Student: The target is the SEC-C domain-containing protein from an Anaerolineae bacterium.

Target sequence: MMKISPNAPCPCGRGLKYKKCCGALHRGQPAVTPEDLMRSRYSAYALKNVAYIMKTTHPLSPHYQANPAAWEAQLKIFCDTTRFEKLNVLSTQKGSTPDEGYVTYRATMFQGTRDISSTERSLFRRLQGRWLYVEGK

Starting minibinder: DEDEELLREFENLLLEVREVFQEAKDIDDPELQKLKERLQEAFRELAPLAREFLEALRKGEEMSEEEMRKLMKSFRKLESVYERFARALEKYKQ

This is the structural model for those sequences.
């Protein structure tokens, strides 16, 4: 994980200091909403906090890998080769139950000079009291 | 809702399997490694079937009787392999 000053602006762009924003979630505070989890995962990508990305991925996610070492290695490569410049949360939507929700967001990202920015509507499900990322389209 | 409860059973088992994969991440014991590989195979069999179930629920669609039998068979297989692995892992750490 990259070192970040606790007083630095949070990478998620919410306008708070890291320690009072995604930093709390990275230290173990559970996300209250799907948006909070999504922002904390974006910040984890930006800070190369691969363990947090893995921990917050739902086991039904197509991105989930049963081999943790291989998964960690792939995530490290992605984080090391990608510049995460901006996150815009566009909307949130409740799912069919209180334990399901959606967040639509745009992440501005580059690999070298290549623009790999994307807009995604992501599904989150709450399992055993914790929100987890399932998938995006 | 019975289908949502069933989905949660799949989710809970898959989460428990994830936890033991992390716990056993650096273990190279040959007997545990063999059981771990069986667990990984069973996980890979169940996960896509459970995901199809999730997608069907979200579309308001039903899975066929044959698809449900395959899903439940895979679930019970993973459950059985998980219980064996978890016991073996507990003994290894004592």
């Amino acid at each position: 994980m990259m070192k970040i000053s606790p007083n630095a602006p949070c990478p998620c762009g919410r306008g708070l200091k890291y320690k009072k924003c995604c930093g709390a979630l990275h230290r173990g505070q559970p996300a209250v909403t799907p948006e909070d989890l999504m922002r904390s995962r974006y910040s984890a990508y930006a800070l190369k906090n691969v363990a947090y990305i893995m921990k917050t991925t739902h086991p039904l996610s197509p991105h989930y890998q049963a081999n943790p070492a291989a998964w960690e290695a792939q995530l490290k490569i992605f984080c090391d080769t990608t510049r995460f410049e901006k996150l815009n949360v566009l909307s949130t939507q409740k799912g069919s139950t209180p334990d399901e929700g959606y967040v639509t967001y745009r992440a501005t990202m580059f690999q070298g000079t290549r623009d790999i920015s994307s807009t995604e509507r992501s599904l989150f499900r709450r399992l055993q009291g914790r929100w987890l990322y399932v998938e995006g389209k | 809702d019975e289908d949502e409860e069933l989905l949660r059973e799949f989710e809970n088992l898959l989460l428990e399997v994830r936890e033991v994969f992390q716990e056993a991440k650096d273990i190279d014991d040959p007997e545990l490694q063999k059981l771990k590989e069986r667990l990984q195979e069973a996980f890979r069999e169940l996960a896509p079937l459970a995901r199809e179930f999730l997608e069907a629920l979200r579309k308001g669609e039903e899975m066929s009787e044959e698809e449900m039998r395959k899903l439940m068979k895979s679930f019970r297989k993973l459950e059985s392999v998980y219980e064996r692995f978890a016991r073996a892992l507990e003994k290894y750490k004592q």

Tutor: Every outcome here is a prediction drawn from computed structures of the two proteins together, not a measurement.

Student: What happens with tyrosine in place of both Gln22, in the binder's first helix, and Asp26, in the following loop?

Tutor: The modelled interaction gets stronger, and both substitutions carry forward. Gln22 only grazes target Pro68, while Asp26 and the new tyrosines make no steady target contact. Binder Lys25 now rests against Pro68, so the benefit may be indirect, and neither tyrosine can be credited alone.

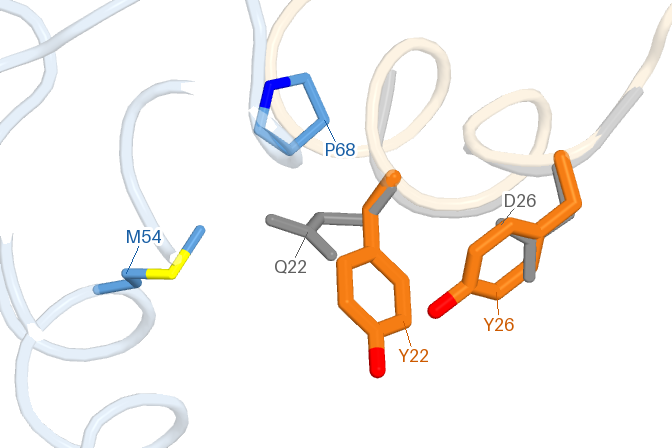
Tyrosines in place of binder Gln22 and Asp26 near target Met54 and Pro68, with old side chains gray, new ones orange and target residues blue. These views use one predicted model apiece and draw its polar contacts as dashes; a bond that most other predictions lack is treated as absent in the text.

Student: How about glutamine in place of Glu4 and lysine in place of Glu11, in the first helix?

Tutor: This candidate is far less likely to bind, by the model, which finds no reliable placement for it. Both glutamates form salt bridges with target Arg125, and Glu11 also hydrogen-bonds to target His58 and lies against Leu127. Removing both negative charges and adding a positive one probably puts the binder at odds with that arginine.

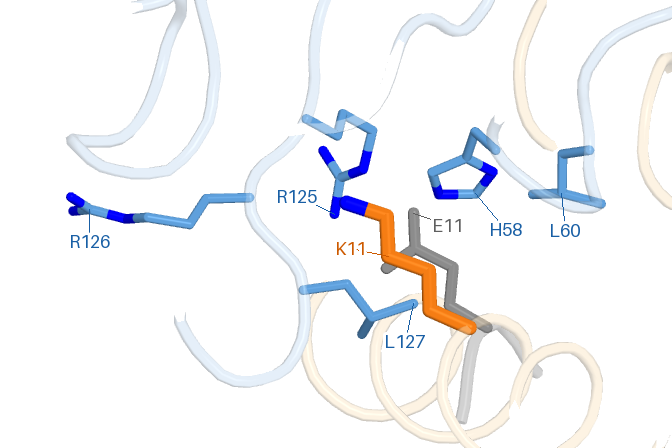
Lysine in place of binder Glu11, overlaid on the earlier pose beside target His58, Arg125 and Leu127.

Student: And aspartate in place of Glu4, with histidine in place of Asn12 on the same helix?

Tutor: The pair is predicted to be damaging. The shorter aspartate loses the salt bridge to target Arg125, while histidine gains a hydrogen bond to target Gln128, which Asn12 only brushes. Either substitution could be responsible, and a new hydrogen bond evidently guarantees nothing.

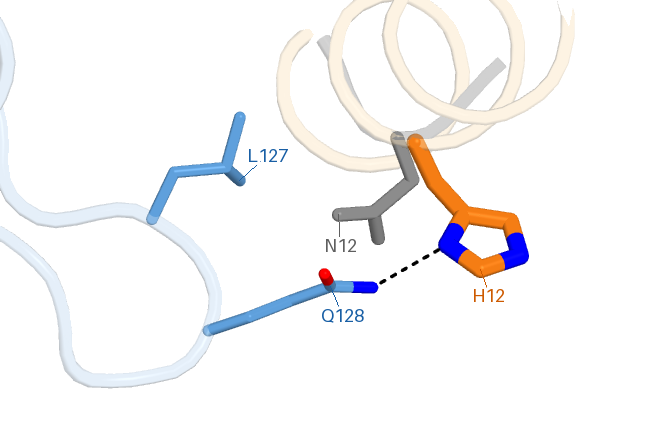
Histidine in place of binder Asn12, near target Leu127 and Gln128.

Student: What does alanine in place of Leu14 do, midway along that helix?

Tutor: The modelled interaction is about unchanged, so leucine stays. Alanine touches target Pro59 and Leu60 just as leucine does, suggesting that a methyl group suffices to reach this nonpolar stretch of loop. Elsewhere, binder Gln40 loses its packing against target Ala66.

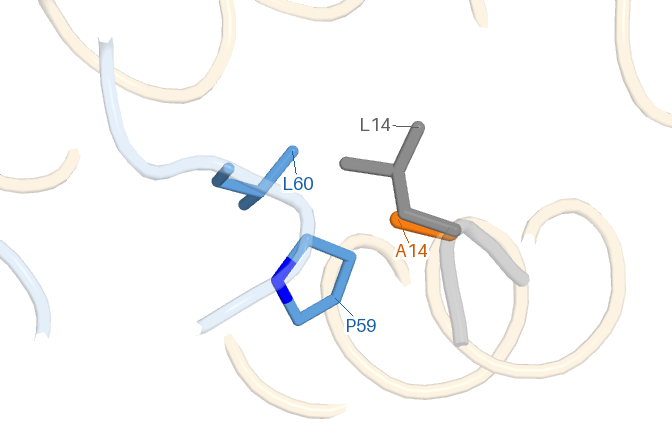
Alanine in place of binder Leu14, beside target Pro59 and Leu60.

Student: What about arginine in place of Glu2, at the binder's start?

Tutor: It is predicted to be tolerated, without a gain, and is not kept. Neither side chain has a steady target partner, which may explain why reversing the charge matters so little. Binder Arg51 slips off target Pro62 at no evident cost.

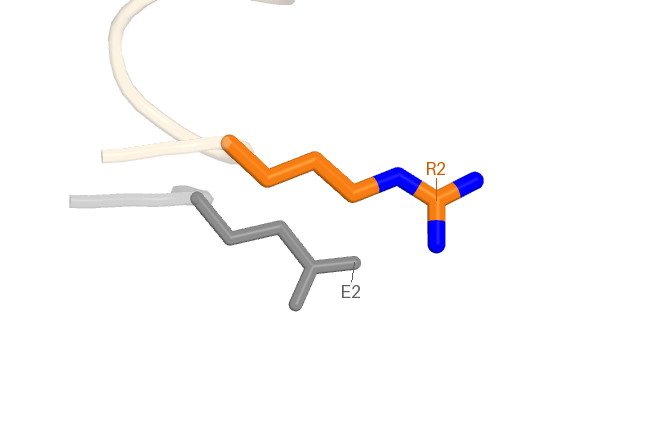
Arginine in place of binder Glu2, with no target residue close enough to draw.

Student: In the second helix, how does isoleucine in place of Arg51 fare?

Tutor: The modelled interaction gets weaker. Arginine hydrogen-bonds to the backbone of target Leu60 and lies against Pro62, whereas isoleucine only packs against Leu60. Isoleucine branches right next to the backbone, a shape that may fit poorly in this helical position.

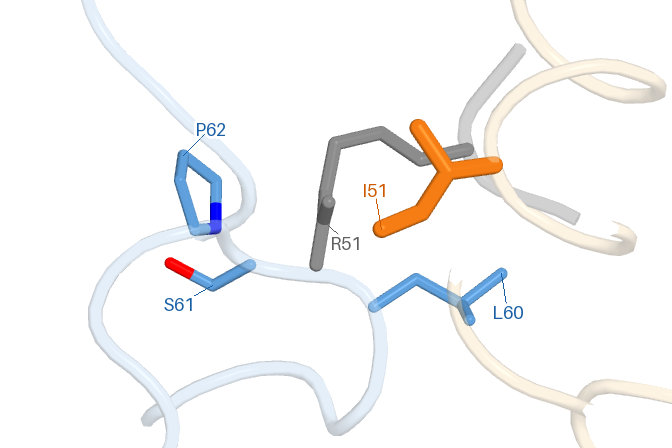
Isoleucine in place of binder Arg51, near target Leu60, Ser61 and Pro62.

Student: Further along that helix, what about lysine in place of Arg58?

Tutor: By the model, binding is about as likely as before, and arginine stays. Its salt bridge with target Glu100 gives way to a lysine hydrogen bond with target Tyr102 and packing against Leu123. Both residues are long and positively charged, and one set of contacts may compensate for the other.

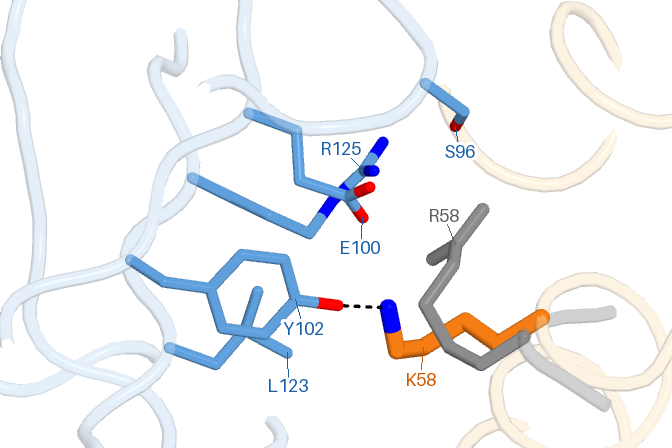
Lysine in place of binder Arg58, near target Glu100, Tyr102 and Leu123.

Student: What does phenylalanine in place of Leu14 do?

Tutor: It is predicted to be severely damaging. The ring still touches target Pro59 and Leu60, but binder Arg18 loses its hydrogen bond to the backbone of target Thr57, and binder Gln40 comes away from target Ala66. Although binder Leu54 gains contact with Leu60, the likely reading is that the ring is too bulky and disturbs the surrounding fit.

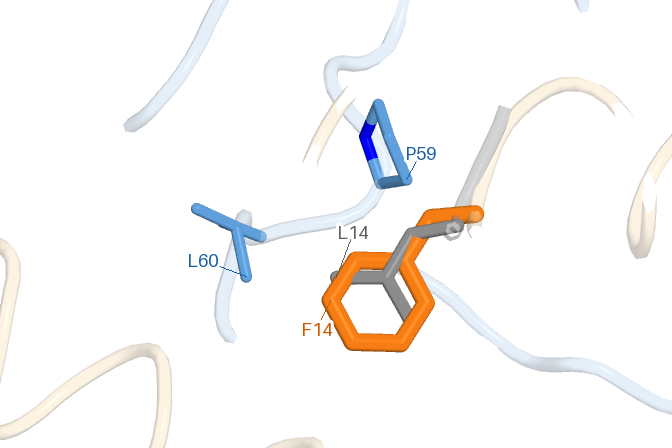
Phenylalanine in place of binder Leu14, against target Pro59 and Leu60.

Student: And leucine in place of Phe21, late in the first helix?

Tutor: This candidate is more likely to bind, by the model, and becomes the best design so far. Leucine keeps the contacts with target Ala66 and Pro68, and binder Phe43 gains one with target Pro59. A smaller hydrophobic side chain may let the neighbouring surfaces settle together more comfortably.

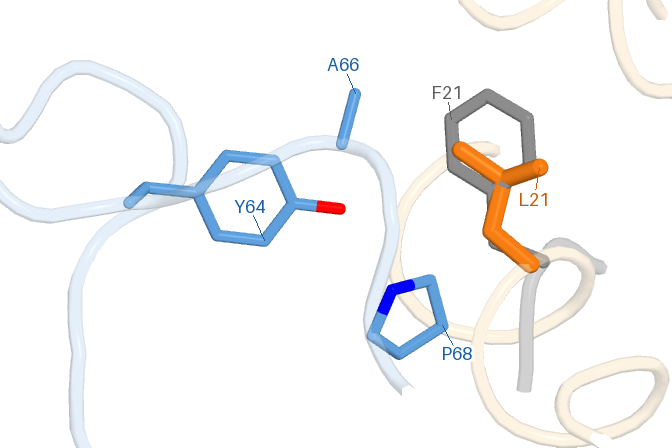
Leucine in place of binder Phe21, near target Tyr64, Ala66 and Pro68.

Student: What about methionine in place of Lys25, in the binder's loop?

Tutor: The predicted interaction holds roughly steady, and lysine stays. Lysine lies along target Pro68, Ala69 and Glu72, forming a salt bridge with the glutamate. Methionine keeps only the Pro68 and Ala69 contacts, which suggests that the salt bridge is dispensable.

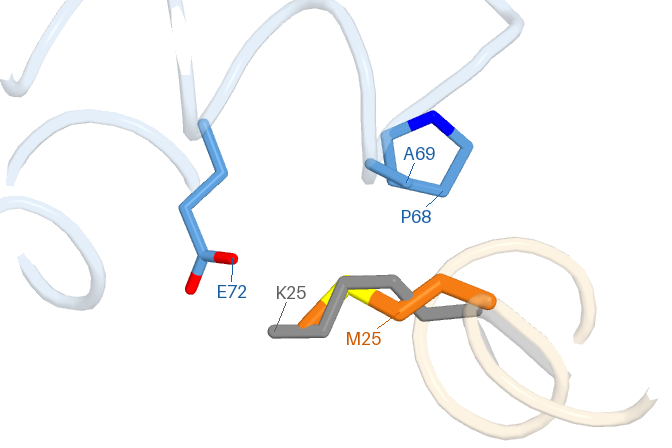
Methionine in place of binder Lys25, near target Pro68, Ala69 and Glu72.

Student: How does alanine in place of Leu14 fare now that the binder has Leu21?

Tutor: Here it is predicted to be advantageous, and it joins the best design so far. Alanine again preserves the contacts with target Pro59 and Leu60, and binder Arg18 now also rests against Pro59. The same substitution was neutral beside Phe21, so the two smaller side chains may together allow a closer fit. A substitution's value can depend on its neighbours.

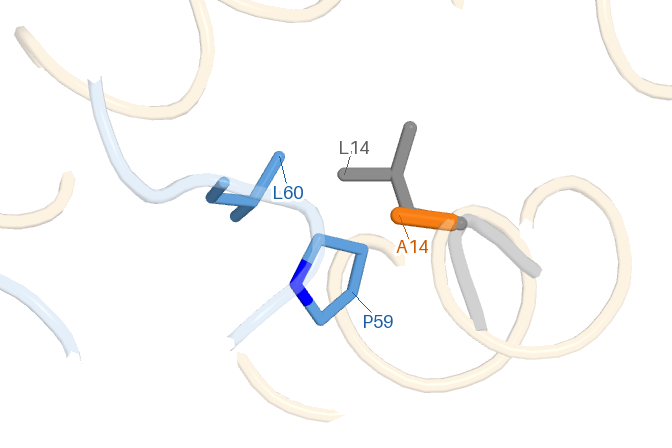
Alanine in place of binder Leu14, next to target Pro59 and Leu60.

Student: What about isoleucine in place of Arg8, in the first helix, with arginine in place of Lys25?

Tutor: Together they leave the modelled interaction much the same, and neither is kept. Arg8 forms a salt bridge with target Asp99 and a hydrogen bond to the backbone of Arg126, but sits close to the like-charged Arg125. Isoleucine only skims Arg125, so relief from repulsion may offset the lost bonds. The binder's new Arg25 retains only the contact with target Pro68.

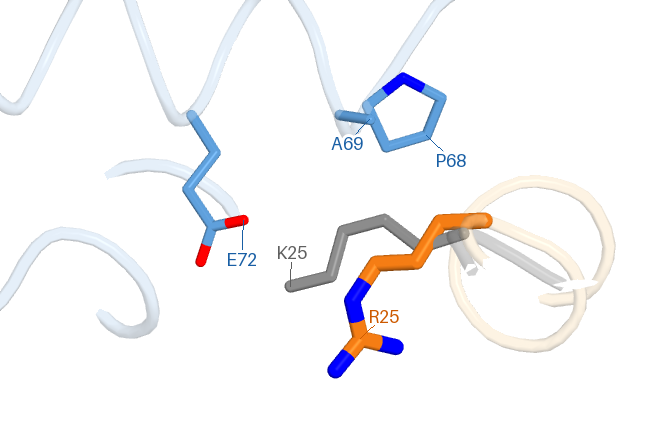
Arginine in place of binder Lys25, near target Pro68, Ala69 and Glu72.

Student: And phenylalanine in place of Glu16, in the first helix?

Tutor: It is predicted to be neutral and is left out. Both side chains make only glancing contact with target Gln128, so the ring apparently finds little surface to bury itself against.

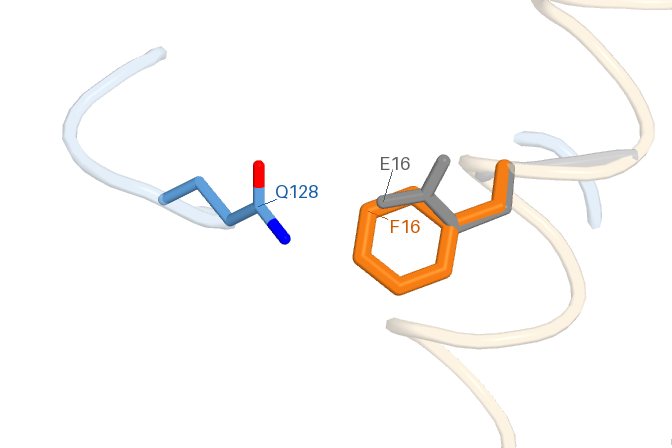
Phenylalanine in place of binder Glu16, near target Gln128.

Student: What happens with proline in place of Ala50, in the second helix?

Tutor: Binding becomes less likely, by the model. Both residues touch target Leu60, so the contacts don't explain it. Proline lacks the backbone hydrogen that helical bonding needs and may distort the helix.

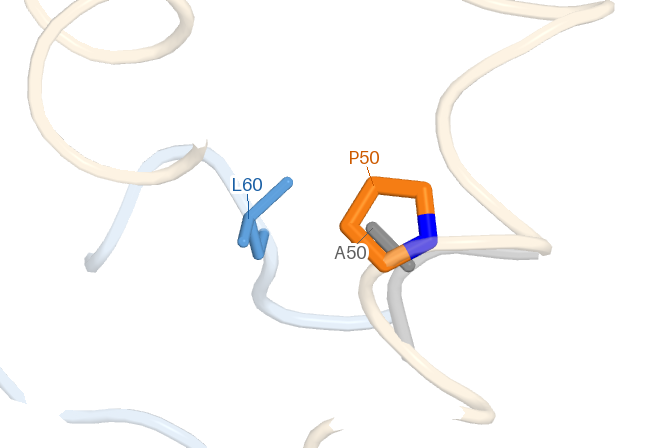
Proline in place of binder Ala50, beside target Leu60.

Student: How about arginine in place of Tyr22, plus isoleucine in place of Leu54 in the second helix?

Tutor: The modelled interaction gets much weaker. In the best design so far, Tyr22 lies against target Met54 and Lys55, and binder Leu54 against target Arg125. The new arginine finds no steady partner, and isoleucine just grazes target Leu60. Despite some gains elsewhere, binder Arg18, Leu21 and Lys25 lose packing against target Lys55, Pro68 and Glu72, respectively. Arginine may be repelled by Lys55, but the isoleucine could equally be at fault.

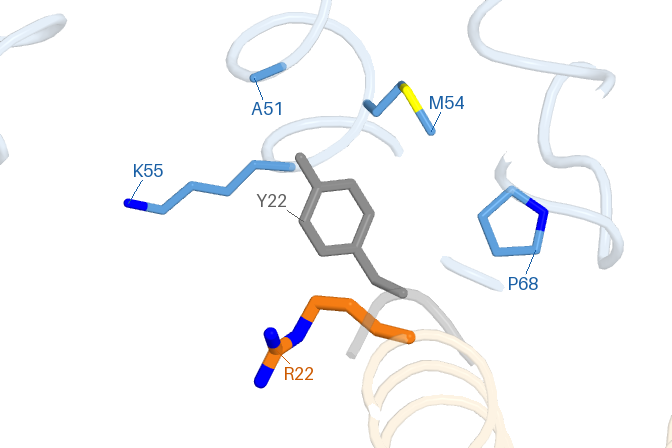
Arginine in place of binder Tyr22, near target Ala51, Met54, Lys55 and Pro68.

Student: What does leucine in place of Arg51 do?

Tutor: It is predicted to be tolerated but no better, so arginine stays. Leucine gives up the hydrogen bond to the backbone of target Leu60 while still touching Pro62. This suggests that isoleucine's earlier trouble here came from its shape more than from losing the charge or that bond.

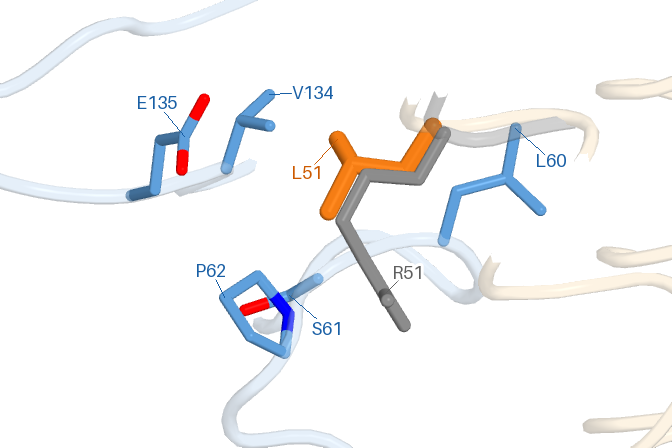
Leucine in place of binder Arg51, near target Leu60, Pro62 and Glu135.

Student: And arginine in place of Glu4?

Tutor: The modelled interaction hardly changes, and glutamate stays. The salt bridge to target Arg125 disappears, the new arginine merely brushes target Thr97, and binder Arg8 loses its hydrogen bond to the backbone of target Arg126. Glu4 therefore looks dispensable. That casts suspicion on Lys11 and His12 in the earlier paired substitutions, though neither was tested alone.

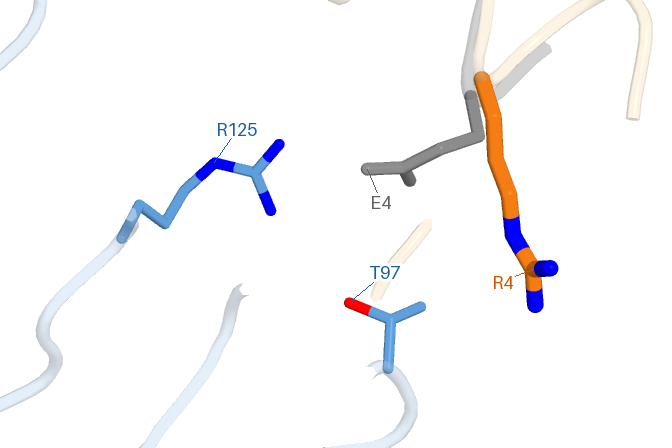
Arginine in place of binder Glu4, near target Thr97 and Arg125.

Student: Which design comes out best overall?

Tutor: The one with alanine in place of Leu14, leucine in place of Phe21, and tyrosines in place of Gln22 and Asp26. By the model, it is far more likely to bind than the starting design, and its interface is predicted with confidence.

Final sequence: DEDEELLREFENLALEVREVLYEAKYIDDPELQKLKERLQEAFRELAPLAREFLEALRKGEEMSEEEMRKLMKSFRKLESVYERFARALEKYKQ

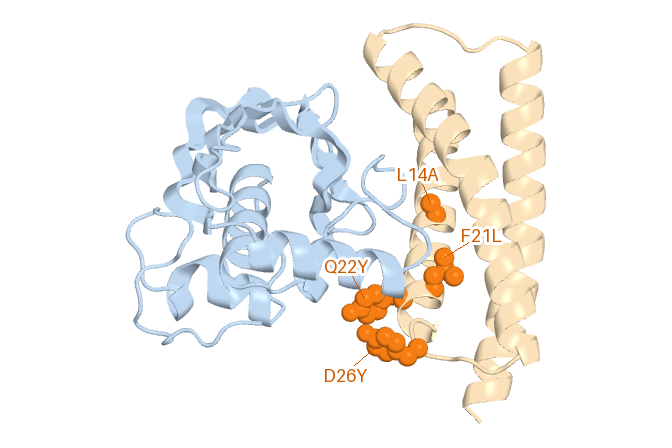
The final complex, with the target pale blue, the binder pale orange and side chains that differ from the start as orange spheres.

Student: So what does this target want from a binder?

Tutor: The predictions favor a close, uncrowded fit around the target loop from His58 to Ala66. That means a small residue at binder position 14, facing Pro59 and Leu60, and a medium hydrophobic one at 21, facing Ala66 and Pro68. Binder Ala50 and Phe43 also line this loop, while Arg18 hydrogen-bonds to the backbone of target Lys55 and Thr57.

They also favor keeping acidic Glu11 against target His58 and Arg125, Leu54 against that same arginine, and the tyrosine pair, though this evidence comes from paired substitutions. In the final model, binder Tyr22 covers target Met54 and Lys55, and Tyr26 hydrogen-bonds to target Glu72. Binder positions 2, 4, 16 and 25 look permissive, and 58 takes either arginine or lysine.

The predictions argue against a bulky ring at binder position 14, proline at 50, isoleucine at 51 and, less certainly, a positive charge at 11 or 22.